# Tuning a nanobody against the ATP synthase epsilon chain

The target is the ATP synthase epsilon chain from Mucispirillum: MADKLFLELVSPEKLLVSSEVDNVFAVGLCGAFGLYPDHSPFCTELVPCVLTYAIGQETFKVIVSKGFLAVADNKVNVLVEKAVYVKDIDAAKIKAEYDVLSAELAGEIADNDIRREKETALKFCETALNN

The starting binder is a nanobody (VHH): QVKLEESGGGSVQAGGSLRLSCAASGHTFGIGLMGWFRQVPGKEREGVARIFVSGGATWYADSVRDRFTISQDNAKNTVYLQMNSLKLEDTAIYYCTLIYFNLGRRSPLEYVWGQGTQVTVSS

The two are predicted to dock like this:
Amino acid sequence: MADKLFLELVSPEKLLVSSEVDNVFAVGLCGAFGLYPDHSPFCTELVPCVLTYAIGQETFKVIVSKGFLAVADNKVNVLVEKAVYVKDIDAAKIKAEYDVLSAELAGEIADNDIRREKETALKFCETALNN
Amino acid sequence: QVKLEESGGGSVQAGGSLRLSCAASGHTFGIGLMGWFRQVPGKEREGVARIFVSGGATWYADSVRDRFTISQDNAKNTVYLQMNSLKLEDTAIYYCTLIYFNLGRRSPLEYVWGQGTQVTVSS
Repeated sequence: MADKLFLELVSPEKLLVSSEVDNVFAVGLCGAFGLYPDHSPFCTELVPCVLTYAIGQETFKVIVSKGFLAVADNKVNVLVEKAVYVKDIDAAKIKAEYDVLSAELAGEIADNDIRREKETALKFCETALNN
Repeated sequence: QVKLEESGGGSVQAGGSLRLSCAASGHTFGIGLMGWFRQVPGKEREGVARIFVSGGATWYADSVRDRFTISQDNAKNTVYLQMNSLKLEDTAIYYCTLIYFNLGRRSPLEYVWGQGTQVTVSS
């Protein structure tokens, strides 16, 4: 039986993670889930969340935006619009972005797709600020 | 199998503009990242610009920010790189790239590189 997953986490900026890991936790459209070695094939859209993975006794936390996750044959592939390690968060910058988005969403936005996009960005900021 | 068709390279004087195009052919059901890397002789490839084709999120290298714009035409499965205010330092081979999910494979994430397009900027 395999005892590791191989995680690849990719954003437009970079390949953030490419490593063997013990597990992966994230949040999809149907709720939170955890992946361990020998997990059955599975894919889901991700909502803005904290993606967590472990290597030995170390735990790593990444704030991810919306995107997609797939697992098959112990390979976990994650493709997201934005990803930042919790340890690298600039809280002041995220708070400023949150305030701008919150103000914009309080006003009128005629295009539903633009409103939805800004709501997703606000959720990313909220997730980052609460971790 | 997905293939990338690149076009738009060539020679231009400094300060000029070029527009690169990259069309993905073959059937993709997945979400992808498309964009460009470039390689200057004697240096490693460097990322230039990428776009998340399902949501439109973009990234630019600092060296090209505000001069280059990446955009997409979903109807044609094509991305464009508008390169303005070109400098001598932009001379390189530009490679279109695509990273996408292929759920029918053992490794669902596939990486595709184009053949490269020469861009030459002269004084």

The site lies mostly on target strands, where Val10, Phe68, Ala70 and Leu79 offer a nonpolar surface alongside polar Glu8 and Asn77. Loops contribute Pro12, Glu13 and Glu81. The nanobody engages it with all three binding loops, CDR1 to CDR3. Numbering is sequential along each chain and follows no antibody scheme.

All structures and binding effects here are computed, and only experiments could confirm them. Each round mutates the parent, meaning the best design so far.

## Round 1: F52L+L109F

What happens if CDR2's Phe52 and CDR3's Leu109 trade side chains?

Result: Predicted binding is reduced, and the parent stays. Its Phe52 rests against target Leu79, Val80 and Glu81, and its Leu109 against target Asn77. The variant has no reliable placement, so neither mutation can be singled out.

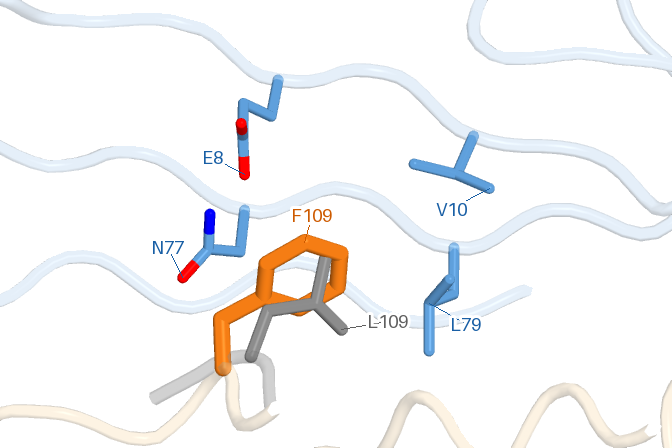
L109F near target Glu8, Val10, Asn77 and Leu79, with the old side chain gray, the new one orange and target residues blue. The close-ups each come from a single predicted structure, whose polar contacts are dashed; only those that persist from model to model count as bonds in the text.

## Round 2: I99V+L109M

How does CDR3 respond to a smaller residue at 99 and an unbranched one at 109?

Result: Predicted affinity increases, and both mutations carry forward. Where Leu109 met only target Asn77, Met109 also reaches Val10 and Leu79, perhaps because its flexible chain follows the strand surface. Val99 just grazes target Leu79. Binder Tyr111 gains packing against target Glu8, while binder Pro108 loses its contact with target Ala70. Either mutation could account for the gain.

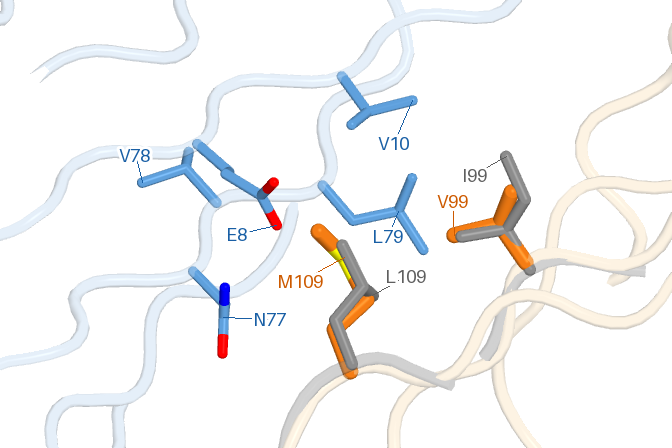
I99V+L109M beside target Val10, Asn77 and Leu79.

## Round 3: I31Y+R50N

What about tyrosine at 31 in CDR1 with asparagine at 50 in CDR2?

Result: Predicted binding is greatly reduced, and the pair is dropped. In the parent, Ile31 leans on target Phe68, and Arg50 hydrogen-bonds to the backbone of target Ser11 and Pro12. No convincing complex emerges; asparagine may be too short for those bonds, or tyrosine too bulky.

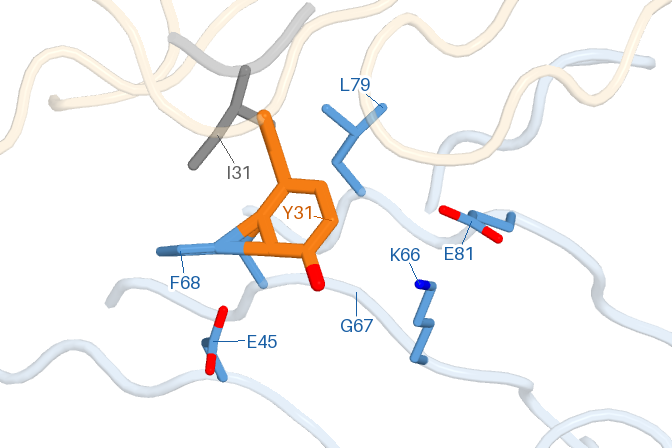
I31Y near target Phe68, Leu79 and Glu81.

## Round 4: F52H+A57Y

How does CDR2 fare with histidine at 52 and tyrosine at 57?

Result: Predicted affinity decreases sharply, so the parent stands. Binder Phe52 covers target Leu79 through Glu81, and binder Ala57 sits against that same glutamate. A more polar ring at 52 or crowding at 57 could be responsible, but the variant's placement is uncertain.

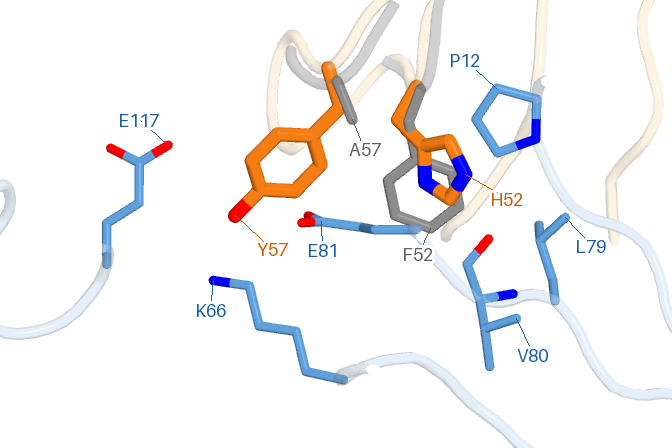
F52H+A57Y laid onto the parent's pose, near target Leu79, Val80 and Glu81.

## Round 5: G55Q+F101Y

What if Gly55 in CDR2 gains a side chain and Phe101 in CDR3 a hydroxyl?

Result: The pair is predicted to diminish binding greatly and is discarded. Gly55 only brushes target Glu81, whereas Phe101 nestles among target Phe68, Ala70, Asn77 and Leu79. Burying a hydroxyl there may be costly, though there is no dependable structure to check.

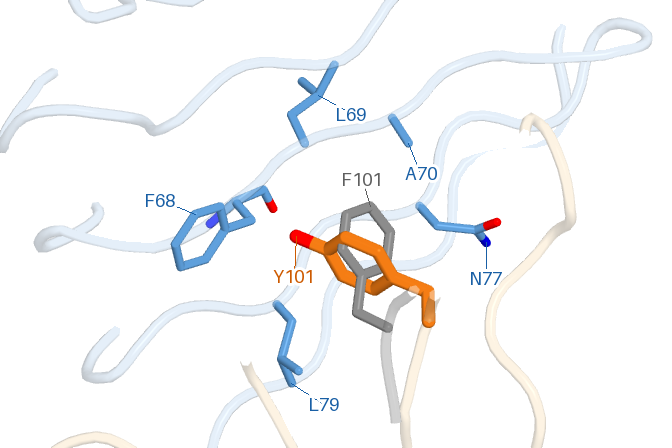
F101Y laid onto the parent's pose, among target Phe68, Ala70, Asn77 and Leu79.

## Round 6: M109V

What does valine do at CDR3 position 109?

Result: Predicted affinity decreases steeply, and methionine stays. Met109 spans target Val10, Asn77 and Leu79, while the variant cannot be placed reliably. Short, branched valine probably lacks the necessary reach.

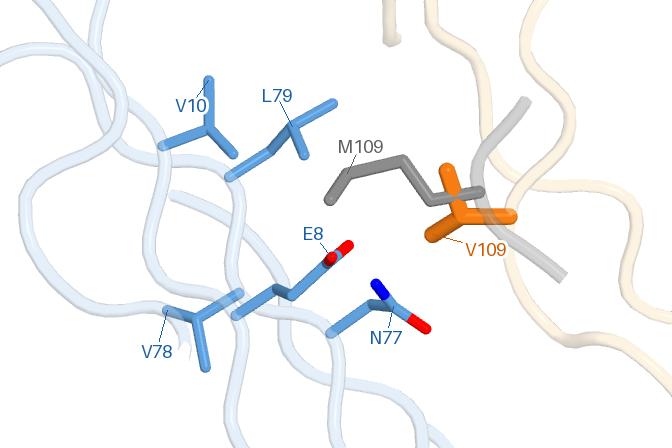
M109V beside target Val10, Asn77 and Leu79.

## Round 7: G32V+R50V

What follows from valines at 32 in CDR1 and 50 in CDR2?

Result: Predicted binding is much reduced, and neither is kept. Gly32 lies at the edge of contact with target Leu79, and valine's side chain cannot replace Arg50's hydrogen bonds to the target backbone. No clear binding mode remains, and either change could be the cause.

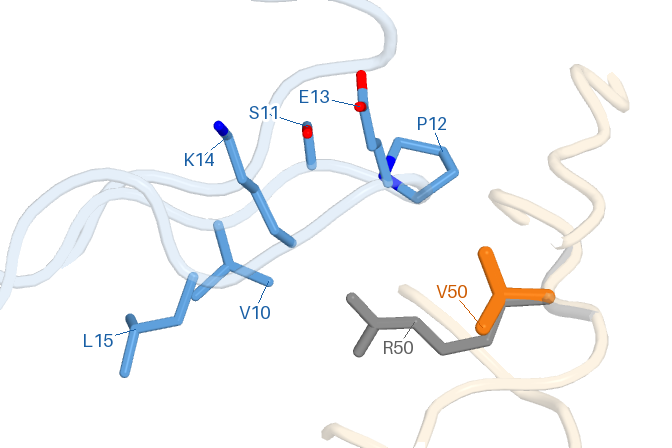
R50V laid onto the parent's pose, near target Ser11, Pro12 and Glu13.

## Round 8: G32I

What if position 32 alone changes, to isoleucine?

Result: This mutation is predicted to diminish binding severely, so glycine remains. Gly32 scarcely meets target Leu79, yet the variant finds no settled position. There may be no room for a large side chain, or CDR1 may need glycine's backbone freedom.

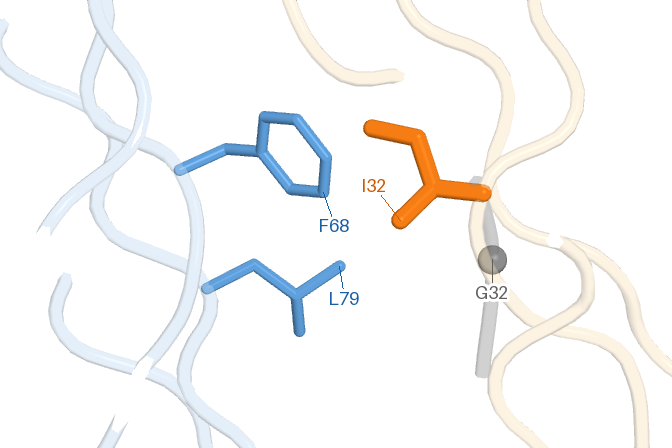
G32I beside target Phe68 and Leu79.

## Round 9: F101Y+P108I

How does tyrosine at 101 fare alongside isoleucine at 108 in CDR3?

Result: Predicted affinity decreases greatly, and the parent is retained. Pro108 only skims target Asn77, although its ring may shape the loop. Both variants carrying F101Y lack a credible complex, which suggests, without isolating it, that the hydroxyl fits poorly between target Phe68 and Leu79.

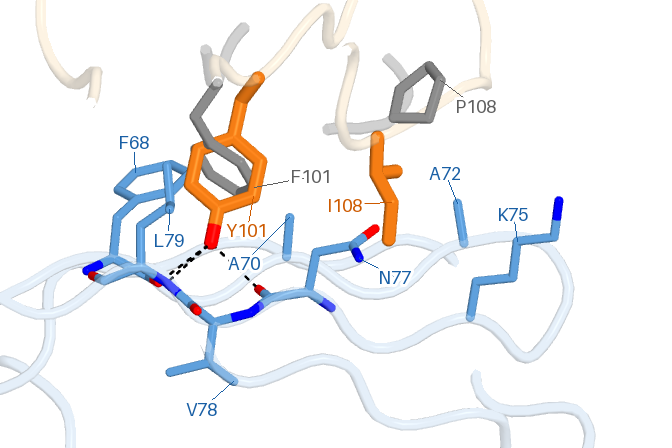
F101Y+P108I near target Phe68, Ala70, Asn77 and Leu79.

## Round 10: V99I+M109W

What comes of restoring isoleucine at 99 while placing tryptophan at 109?

Result: Predicted binding is reduced, and the pair is set aside. Trp109 keeps methionine's contacts and adds target Val78, while binder Pro108 picks up target Ala72. However, Ile99 makes no consistent contact, and binder Arg50 and Tyr111 lose their packing against target Pro12 and Glu8, respectively. The added bulk may shift the wider interface.

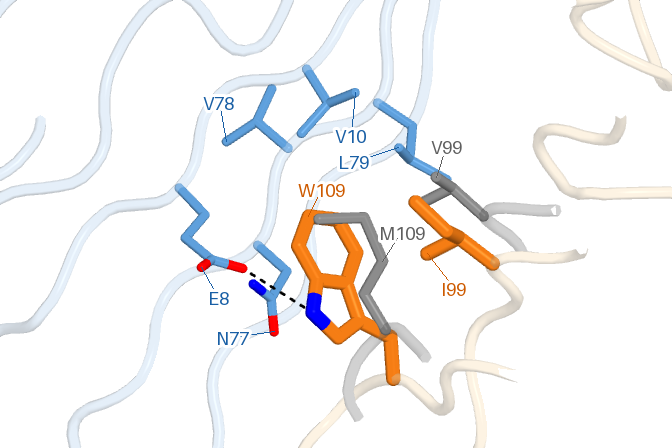
V99I+M109W beside target Val10, Asn77, Val78 and Leu79.

## Round 11: V99D

What does a negative charge do at CDR3 position 99?

Result: Predicted affinity decreases, so valine stays. Val99 lightly touches target Leu79, and Asp99 lightly touches target Val10 and Leu79, so contacts do not explain the loss. Shielding a charge from water beside nonpolar residues is a plausible cost.

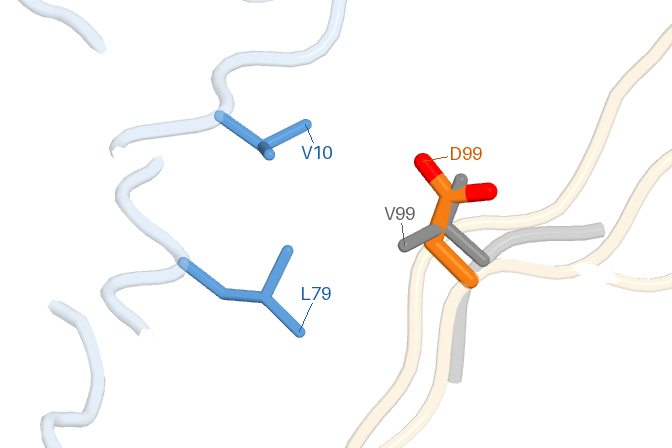
V99D near target Val10 and Leu79.

## Round 12: I31V+R106W

What if CDR1's Ile31 shrinks to valine and CDR3's Arg106 becomes tryptophan?

Result: Predicted binding is improved, giving a new parent. Val31 keeps the contact with target Phe68 and adds Leu79. Arg106 hardly reached target Ala72 and Asp73, whereas Trp106 lies against target Ala72 and Lys75. Its broad ring may supply useful packing, though both mutations could contribute.

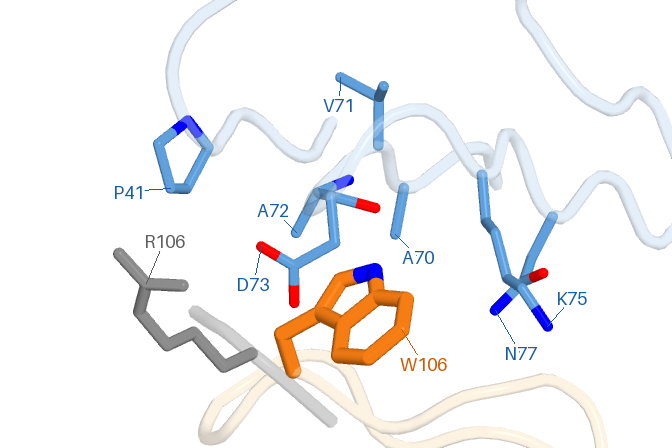
R106W near target Ala72, Asp73 and Lys75.

## Round 13: L33D

How does aspartate fare at 33 in CDR1?

Result: Predicted binding is drastically reduced, and the mutation is dropped. Leu33 fits against target Ser11, Pro12 and Leu79, while the variant has no trustworthy placement. A carboxylate is probably ill suited to this largely nonpolar spot.

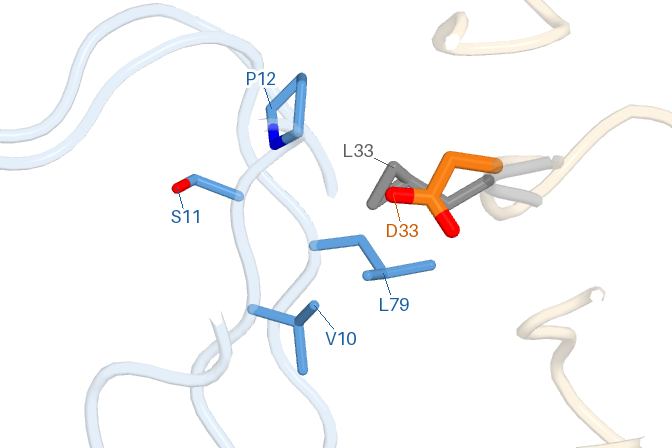
L33D laid onto the parent's pose, beside target Ser11, Pro12 and Leu79.

## Round 14: V31F+S54R

What about phenylalanine at 31 in CDR1 with arginine at 54 in CDR2?

Result: The pair is predicted to diminish binding, leaving the parent in place. Like valine, Phe31 meets target Phe68 and Leu79. Ser54 grazed target Phe68, but Arg54 finds no lasting partner, and binder Ser107 loses a backbone hydrogen bond to target Asn77. Larger side chains may nudge the nanobody out of position.

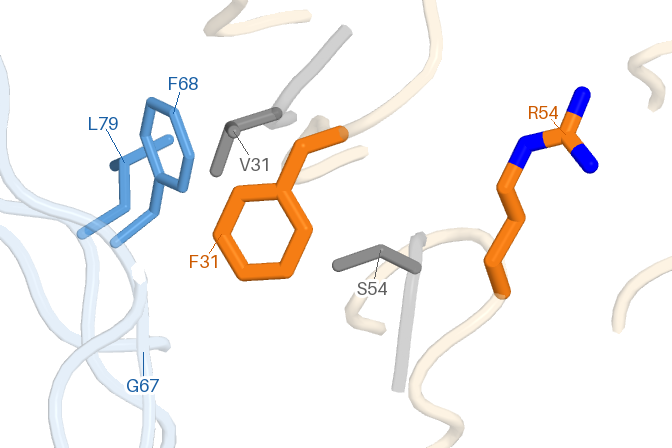
V31F+S54R near target Gly67, Phe68 and Leu79.

## Round 15: L33I

What happens when Leu33 becomes its isomer, isoleucine?

Result: Predicted affinity increases, and the mutation is kept. Ile33 retains target Ser11 and Pro12 and exchanges Leu79 for Val10. Binder Met109 gives up target Val10, while binder Trp106 gains target Pro41, Phe42 and Cys43. Moving one branch may let the nanobody settle differently.

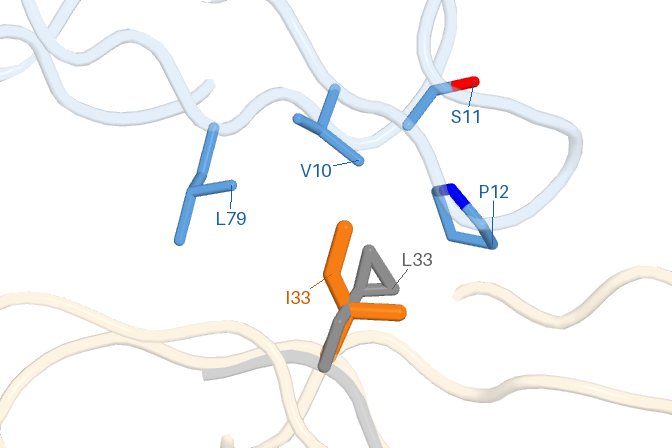
L33I beside target Val10, Ser11, Pro12 and Leu79.

## Round 16: I51V+G55S

How does CDR2 respond to valine at 51 and serine at 55?

Result: The pair is predicted to boost binding and carries forward. Ser55 hydrogen-bonds to target Glu81, which glycine only brushed, while Val51 loses isoleucine's faint contact with target Pro12. Binder Arg50 gains a hydrogen bond to the target Ser11 backbone, and binder Leu103 meets target Cys43. The new bonds plausibly help, but neither mutation is tested alone.

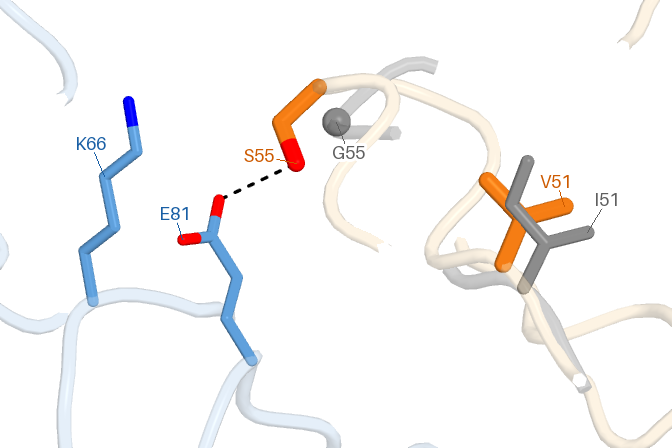
I51V+G55S near target Lys66 and Glu81.

## The final design

The best design carries I31V+L33I+I51V+G55S+I99V+R106W+L109M. Its predicted binding is greatly improved over the start, and its interface is modelled with confidence.

Final sequence: QVKLEESGGGSVQAGGSLRLSCAASGHTFGVGIMGWFRQVPGKEREGVARVFVSSGATWYADSVRDRFTISQDNAKNTVYLQMNSLKLEDTAIYYCTLVYFNLGRWSPMEYVWGQGTQVTVSS

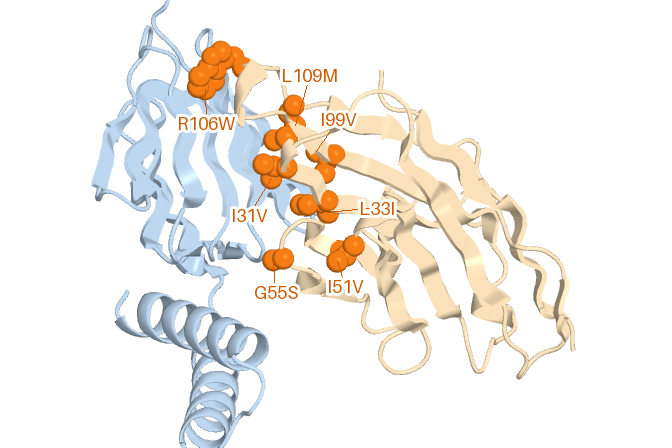
The final complex, with the target pale blue, the binder pale orange and side chains that differ from the start as orange spheres.

## What this target wants from a binder

The predictions favor a nonpolar core over target Val10, Pro12, Phe68 and Leu79. The binder supplies it with compact, branched Val31, Ile33 and Val99, aromatic Phe52 and Phe101, and flexible Met109. Binder Leu103 and Trp106 extend the packing toward target Cys43, while binder Trp59 covers target Pro12 and Glu13.

Around that core, they favor hydrogen bonds from binder to target: Arg50 to the Ser11 and Pro12 backbone, Ser55 to Glu81, the Ser107 backbone to Asn77, and Tyr111 to Glu8.

Single mutations argue against aspartate at binder positions 33 and 99, isoleucine in place of Gly32, and valine at 109. With less certainty, paired mutations argue against aromatic rings at 31 or 109, tyrosine at 101, and replacing Arg50 or Phe52.